User: A methionine with two tryptophans nearby marks the site on this target, a TIR domain-containing protein from Comamonadaceae. The binder is a nanobody.

Target: MQTEDDPRIQLPEGSFDGRHAFDVHLRSAFAAAAQQNWREFVWSDPDFSDWPLGERSVIDALQAWASAGRQLVMVAQRFDVFEREHARFVHWRRMWGHIIDCRVCNGPGMPQVPSAIWTPSWFLHRIDIEHVRGVCGASPESRRAVRERIDECLRHAKPGFPTSTLGL

Starting nanobody: QVQLQESGGGLVQAGGSLRLSCAASGYTSRIVKMGWYRQAPGKEREFVAAIMENGRPQYADSVKGRFTISRDNAKNTVYLQMNSLKPEDTAVYYCAALALIGDDYKLYWGQGTQVTVSS

Predicted starting complex, target first:
């Protein structure tokens, strides 16, 4: 019997255009995280408002990843929509604050926060947020380029979106 | 609804040991993670240890090798064995449980138990 090591999820490569493709790519990445044992996961977006972080299946995938994952870093200009738009993620994340690091990068002179995902083996970069267009793939050169853009923000970012709550 | 009851705190000399317990009860179908956090006076609450539904443990770097978390699924109880205690371990220790209730994840906290390590 061969079951718990299902064939690796194939992640898309190339350009993408539109909401449906973006959503499918994000859901695929979240589902792949545990299966491919990504130790580090990096998300960047101005506010994550249109990410599918309220969906139960997405949170279940993140829960599966978190059991073996070491770190998720999230960079945004602001996190203020999360309580309204991503309630499942907010509630779930509260017990994962030791591996989920949320950083805010905003203010005069700060670099623009890209809309992107970096993983040890894959990337997605939504270059045109308004029309939901971008590229994704596995090229080491492209992954480094995406990570460097995110790191520009992280060098100036401050802790944000705290998870600690006592007796609420 | 999940209720958490901690026990096992107290005063101990440096180098000593304590075992904390946290029993979960209430009307929930699934607790996916249980663990311990601590808060010292004037500091933010920090993660100590947790154990997943599948028995996989996680530890903060500051306690690895000294603390051991374990779970008794039949009693829905988690234990934190704390060895080689240091004054820096002094804090209120809170049990926490992440439960899946219907389609929603909910976080529950215990009332806390004081651990004091004297030099």
């Amino acid at each position: 019997m061969q079951t718990e090591d299902d064939p690796r999820i194939q992640l898309p490569e190339g350009s993408f255009d539109g909401r449906h493709a973006f959503d499918v790519h994000l859901r695929s990445a979240f589902a792949a995280a545990a299966q491919q044992n990504w130790r580090e996961f990096v998300w960047s977006d101005p506010d994550f408002s249109d990410w599918p972080l309220g969906e139960r299946s997405v949170i279940d995938a993140l829960q599966a990843w978190a059991s073996a994952g070491r770190q998720l870093v999230m960079v945004a200009q602001r996190f203020d929509v999360f309580e309204r738009e991503h309630a499942r993620f907010v509630h779930w994340r509260r017990m994962w604050g030791h591996i989920i690091d949320c950083r805010v990068c905003n203010g005069p002179g700060m670099p623009q926060v890209p809309s992107a995902i970096w993983t040890p083996s894959w990337f997605l970069h939504r270059i045109d947020i308004e029309h939901v267009r971008g590229v994704c793939g596995a090229s080491p050169e492209s992954r480094r380029a995406v990570r460097e853009r995110i790191d520009e923000c992280l060098r100036h970012a401050k802790p944000g979106f705290p998870t600690s709550t006592l007796g609420l | 609804q999940v209720q958490l009851q901690e026990s096992g705190g107290g005063l101990v000399q440096a180098g000593g040991s304590l075992r904390l317990s946290c029993a979960a009860s209430g009307y929930t179908s699934r607790i996916v993670k249980m663990g311990w956090y601590r808060q010292a006076p004037g500091k933010e609450r920090e993660f100590v240890a947790a154990i997943m539904e599948n028995g996989r443990p996680q530890y903060a770097d500051s306690v690895k090798g000294r603390f051991t978390i374990s779970r008794d699924n039949a009693k829905n109880t988690v234990y934190l064995q704390m060895n080689s205690l240091k004054p820096e371990d002094t804090a209120v220790y809170y049990c926490a449980a992440l439960a899946l209730i219907g389609d929603d994840y909910k976080l529950y906290w215990g009332q806390g138990t004081q651990v004091t390590v004297s030099s």

How should I read the comparisons?

Advisor: Every structure and outcome here is a model's prediction, untested by experiment. Each design is compared with the reference, the best so far. Numbering is sequential along each chain and follows no antibody scheme.

User: What does asparagine in place of Tyr105 do?

Advisor: This CDR3 tyrosine rests against target Ile59 and Trp92 and hydrogen-bonds to Asp60. Predicted affinity decreases sharply, and no reliable binding pose emerges. Asparagine is probably too short and polar to cover that surface.

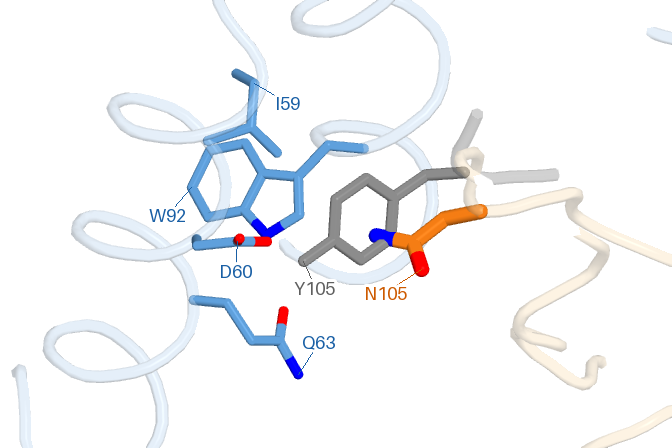
Asparagine (orange) in place of Tyr105 (gray), with target Ile59, Asp60, Gln63 and Trp92 in blue. These views use one predicted model apiece and draw its polar contacts as dashes; the discussion ignores those that don't recur across predictions.

User: And isoleucine in place of Lys106?

Advisor: Lys106, in CDR3, has no lasting contact with the target. The mutation is computed to be favorable, and this design becomes the reference. Isoleucine has no steady partner either, so contacts do not explain the gain.

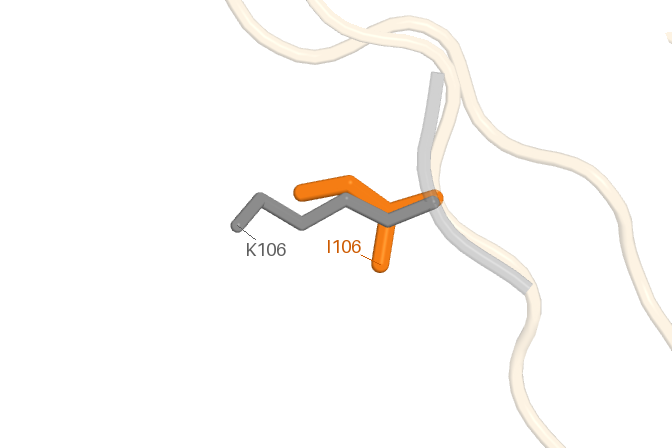
Isoleucine in place of Lys106, with no target residue near enough to draw.

User: What about isoleucine in place of Leu98?

Advisor: Leu98 of CDR3 lies against target Trp92 and Met95. The modelled interface deteriorates severely, leaving no dependable pose. Isoleucine is just as large but branches nearer the backbone, which suggests that shape matters here.

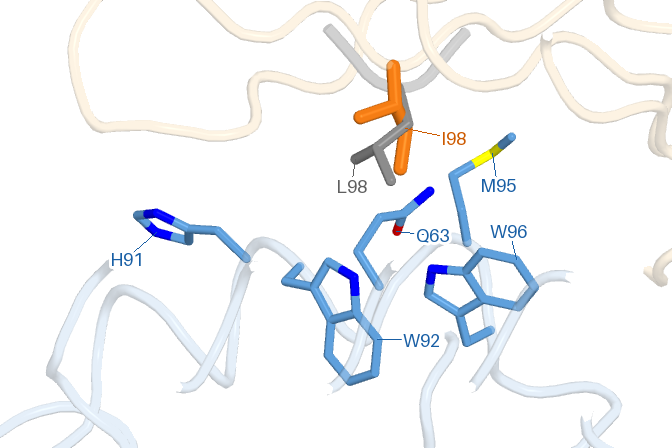
Isoleucine in place of Leu98, near target Trp92, Met95 and Trp96.

User: With Ile106 present, how does asparagine in place of Tyr105 fare?

Advisor: The tyrosine still meets target Ile59, Asp60 and Trp92. Again predicted affinity decreases steeply and the pose is uncertain. Ile106 apparently cannot make up for the missing ring.

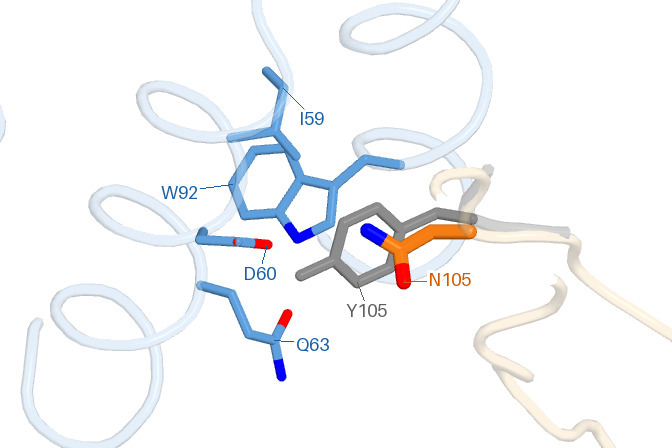
Asparagine in place of Tyr105, overlaid on the earlier pose beside target Ile59, Asp60 and Trp92.

User: What happens with tyrosine in place of Gln58?

Advisor: From CDR2, Gln58 hydrogen-bonds to the target's His98 and Ala66 backbone. The mutation is computed to be strongly unfavorable. No convincing pose results, perhaps because a rigid ring cannot fit where glutamine makes those bonds.

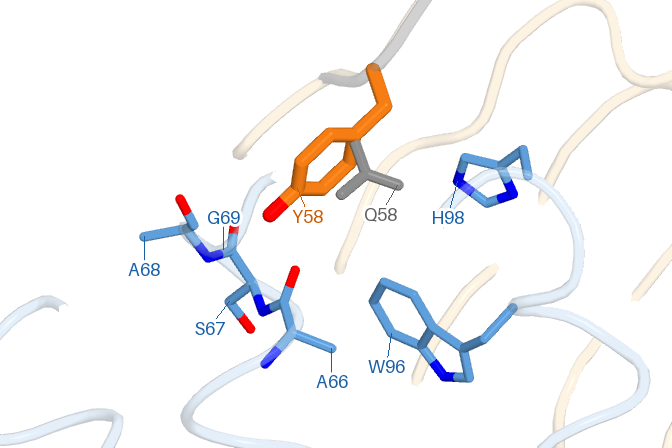
Tyrosine in place of Gln58, overlaid on the earlier pose near target Ala66, Trp96 and His98.

User: And methionine in place of Gln58?

Advisor: The same hydrogen bonds are at stake, and predicted affinity decreases. Methionine leans on target Ser67 and Trp96 instead. Binder Tyr37 gains a hydrogen bond to the target's Met95 backbone, while binder Leu98 loses touch with target Trp92. Nonpolar contact seems a poor substitute for glutamine's amide.

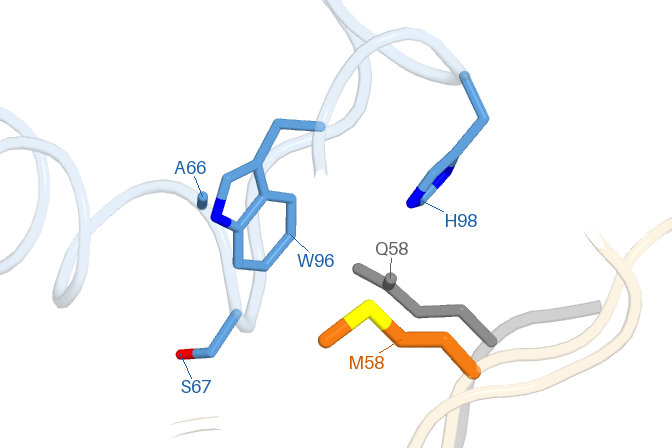
Methionine in place of Gln58, with target Ala66, Ser67, Trp96 and His98.

User: How about threonine in place of Met34?

Advisor: Met34, in CDR1, only grazes target Met95. The modelled interface improves, so Thr34 joins Ile106 in the reference. Threonine's contact is just as faint. Binder Tyr37 gains its bond to the target's Met95 backbone, but binder Arg56 loses one to the target's Ser67 backbone, and binder Ala96 leaves Met95. These mixed shifts offer no clear explanation.

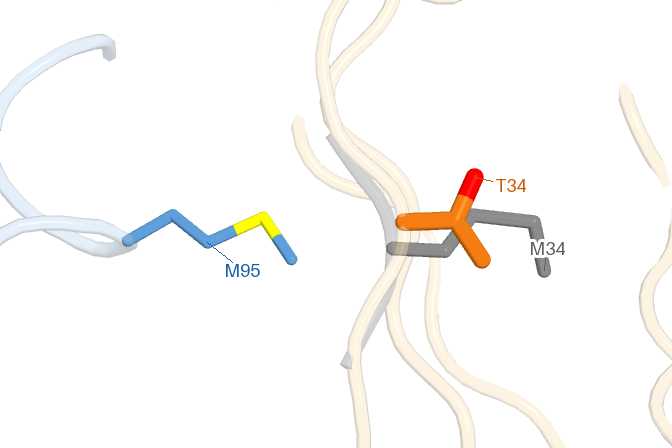
Threonine in place of Met34, near target Met95.

User: What comes of methionine in place of Gly35?

Advisor: This CDR1 glycine lightly brushes target Met95. Predicted affinity decreases greatly, with no trustworthy pose. Having no side chain, glycine may leave room that the target's methionine needs.

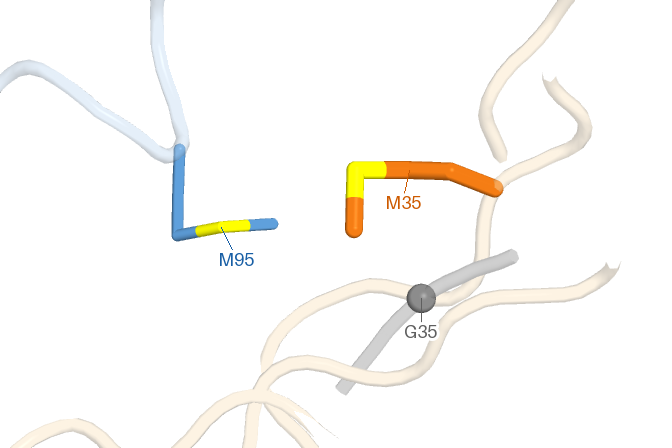
Methionine in place of Gly35, beside target Met95.

User: And methionine in place of Tyr105?

Advisor: Tyrosine offers a ring to target Ile59 and Trp92 and a hydrogen bond to Asp60. The mutation is computed to be highly unfavorable, and the pose is unresolved. Together with asparagine, this suggests that neither polarity nor hydrophobicity alone suffices.

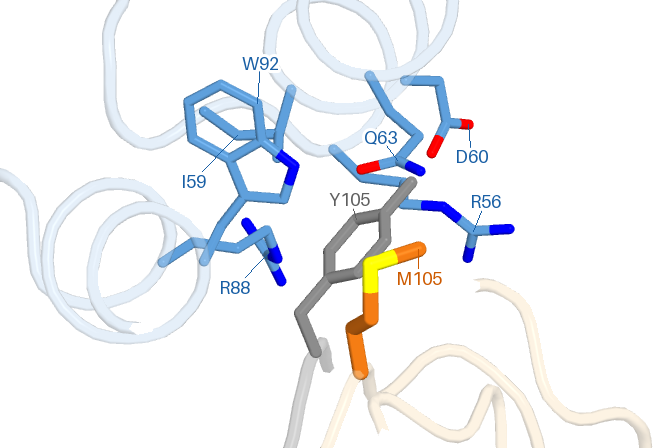
Methionine in place of Tyr105, overlaid on the earlier pose near target Ile59, Asp60 and Trp92.

User: What does serine in place of Asp103 do?

Advisor: Asp103 in CDR3 forms a salt bridge with target Arg56, and its backbone hydrogen-bonds to target Arg88. The modelled interface deteriorates badly. Serine keeps the backbone bond but loses the bridge, so the negative charge probably matters.

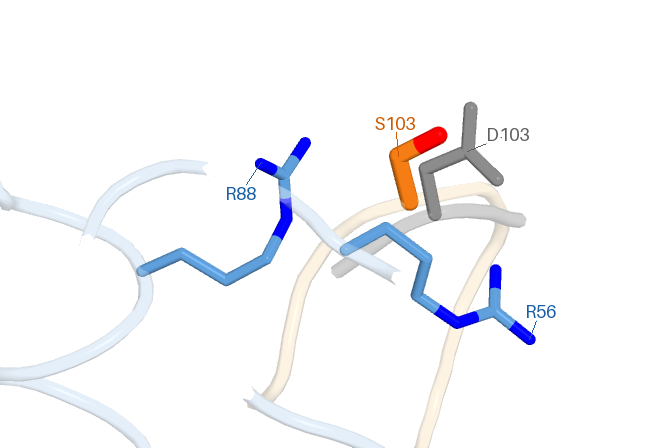
Serine in place of Asp103, with target Arg56 and Arg88.

User: How does arginine in place of Leu107 fare?

Advisor: This CDR3 leucine sits against target Arg94 and Met95. There is a large decrease in predicted affinity, and no pose is well defined. Arginine would likely disturb the nonpolar contact and bring like charge toward Arg94.

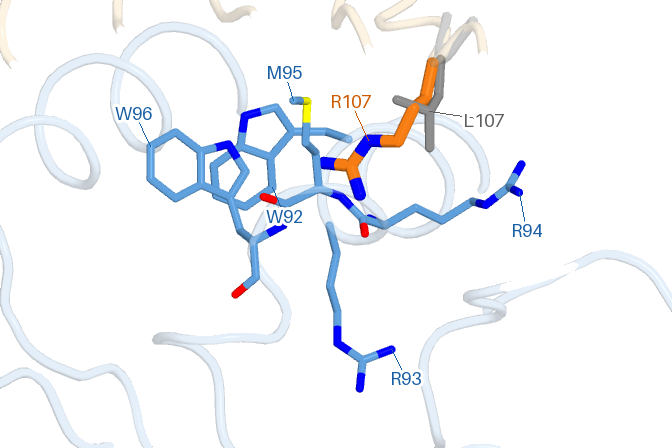
Arginine in place of Leu107, overlaid on the earlier pose near target Arg94 and Met95.

User: And valine in place of Lys33?

Advisor: Lys33 of CDR1 touches target Met95 and Trp96 and hydrogen-bonds to the Met95 backbone. Predicted affinity increases, and Val33 enters the reference. Valine gives up that bond but still touches both residues, while binder Gln58 gains a bond to the target's Ser67 backbone. A compact nonpolar group may suit this patch because it avoids burying a charge.

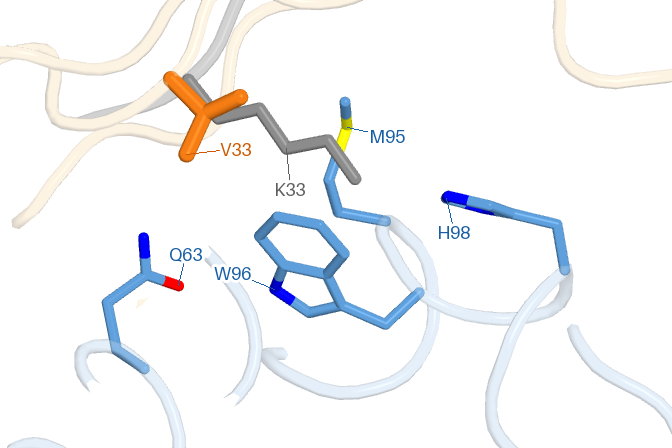
Valine in place of Lys33, with target Met95, Trp96 and His98.

User: What about glycine in place of Leu98?

Advisor: Leucine spans target Trp92 and Met95. The mutation is computed to be unfavorable. Glycine scarcely reaches Met95, and binder Gln58 loses its bond to target Ser67. Removing the side chain probably leaves a gap.

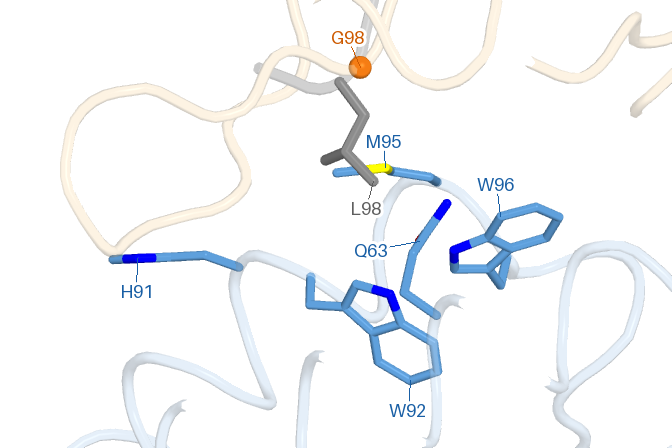
Glycine in place of Leu98, near target Trp92, Met95 and Trp96.

User: What follows from proline in place of Leu100?

Advisor: Leu100, in CDR3, lies along target Arg56. Predicted affinity is essentially unchanged, and the reference stays. Proline only skims that arginine. The salt bridge to target Arg88 passes from binder Asp104 to Asp103, and Asp104 now touches and hydrogen-bonds to target His91, possibly offsetting the lost contact.

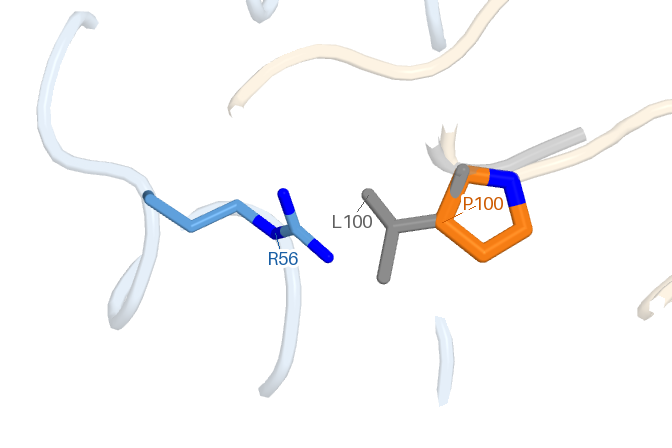
Proline in place of Leu100, beside target Arg56.

User: And isoleucine in place of Gly35?

Advisor: Glycine has only a glancing contact with target Met95. The modelled interface deteriorates sharply. Isoleucine and binder Ala96 now press on Met95, but binder Val33 and Tyr37 stop packing against it, and binder Arg56 leaves target Ala68. As with methionine here, added bulk appears to crowd the site.

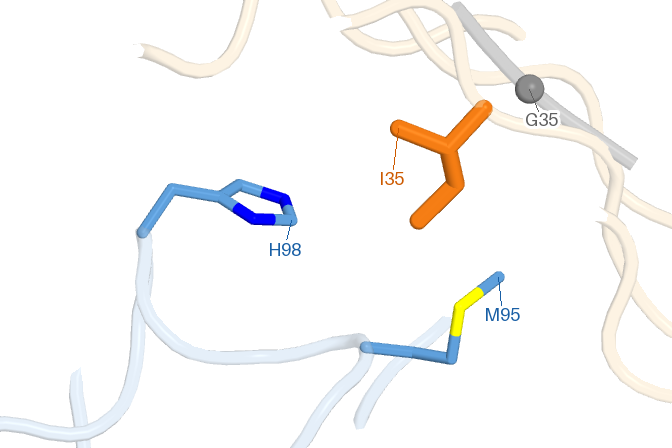
Isoleucine in place of Gly35, with target Met95 and His98.

User: How about asparagine in place of Leu98?

Advisor: The leucine covers target Trp92 and Met95. Predicted affinity decreases. Asparagine merely brushes those residues and Trp96, and binder Gln58 again loses its bond to target Ser67. All the variants here point to a need for both leucine's shape and its nonpolar surface.

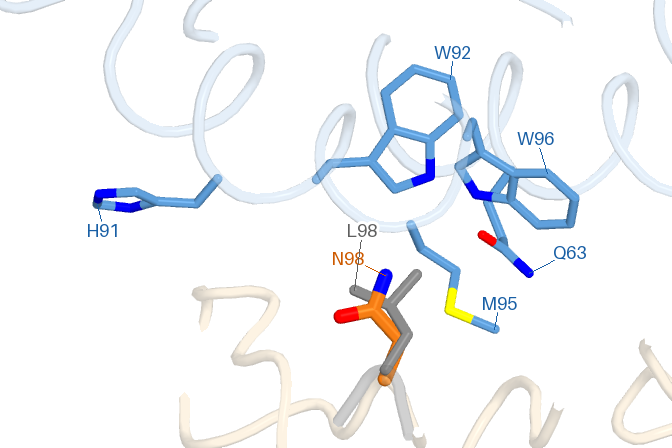
Asparagine in place of Leu98, near target Trp92, Met95 and Trp96.

User: Which design is best overall?

Advisor: It has valine in place of Lys33, threonine in place of Met34 and isoleucine in place of Lys106. Its predicted affinity is far above the start's, and its interface is modelled with confidence.

Final nanobody: QVQLQESGGGLVQAGGSLRLSCAASGYTSRIVVTGWYRQAPGKEREFVAAIMENGRPQYADSVKGRFTISRDNAKNTVYLQMNSLKPEDTAVYYCAALALIGDDYILYWGQGTQVTVSS

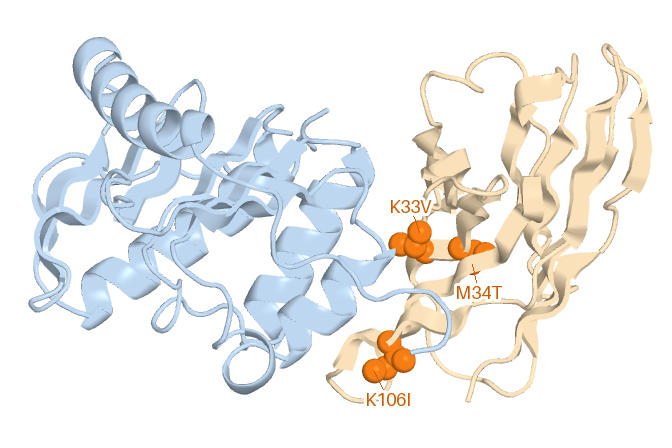
The final complex, with the target pale blue, the binder pale orange and side chains that differ from the start as orange spheres.

User: What does this target want from a binder?

Advisor: The predictions favor a close, largely nonpolar fit around target Trp92, Met95 and Trp96. Binder Val33, Tyr37, Leu98 and Leu107 supply it, with Gly35 apparently leaving room. Around that core they favor an aromatic hydrogen-bond donor at binder position 105, an amide at 58 facing target Ala66 and His98, and an acid at 103 opposite target Arg56. Binder Thr34 and Ile106 help for unclear reasons, and position 100 tolerates proline. On the binder, the predictions argue against bulk at 35, positive charge at 107, a smaller, polar or differently branched residue at 98, and giving up Gln58, Asp103 or Tyr105.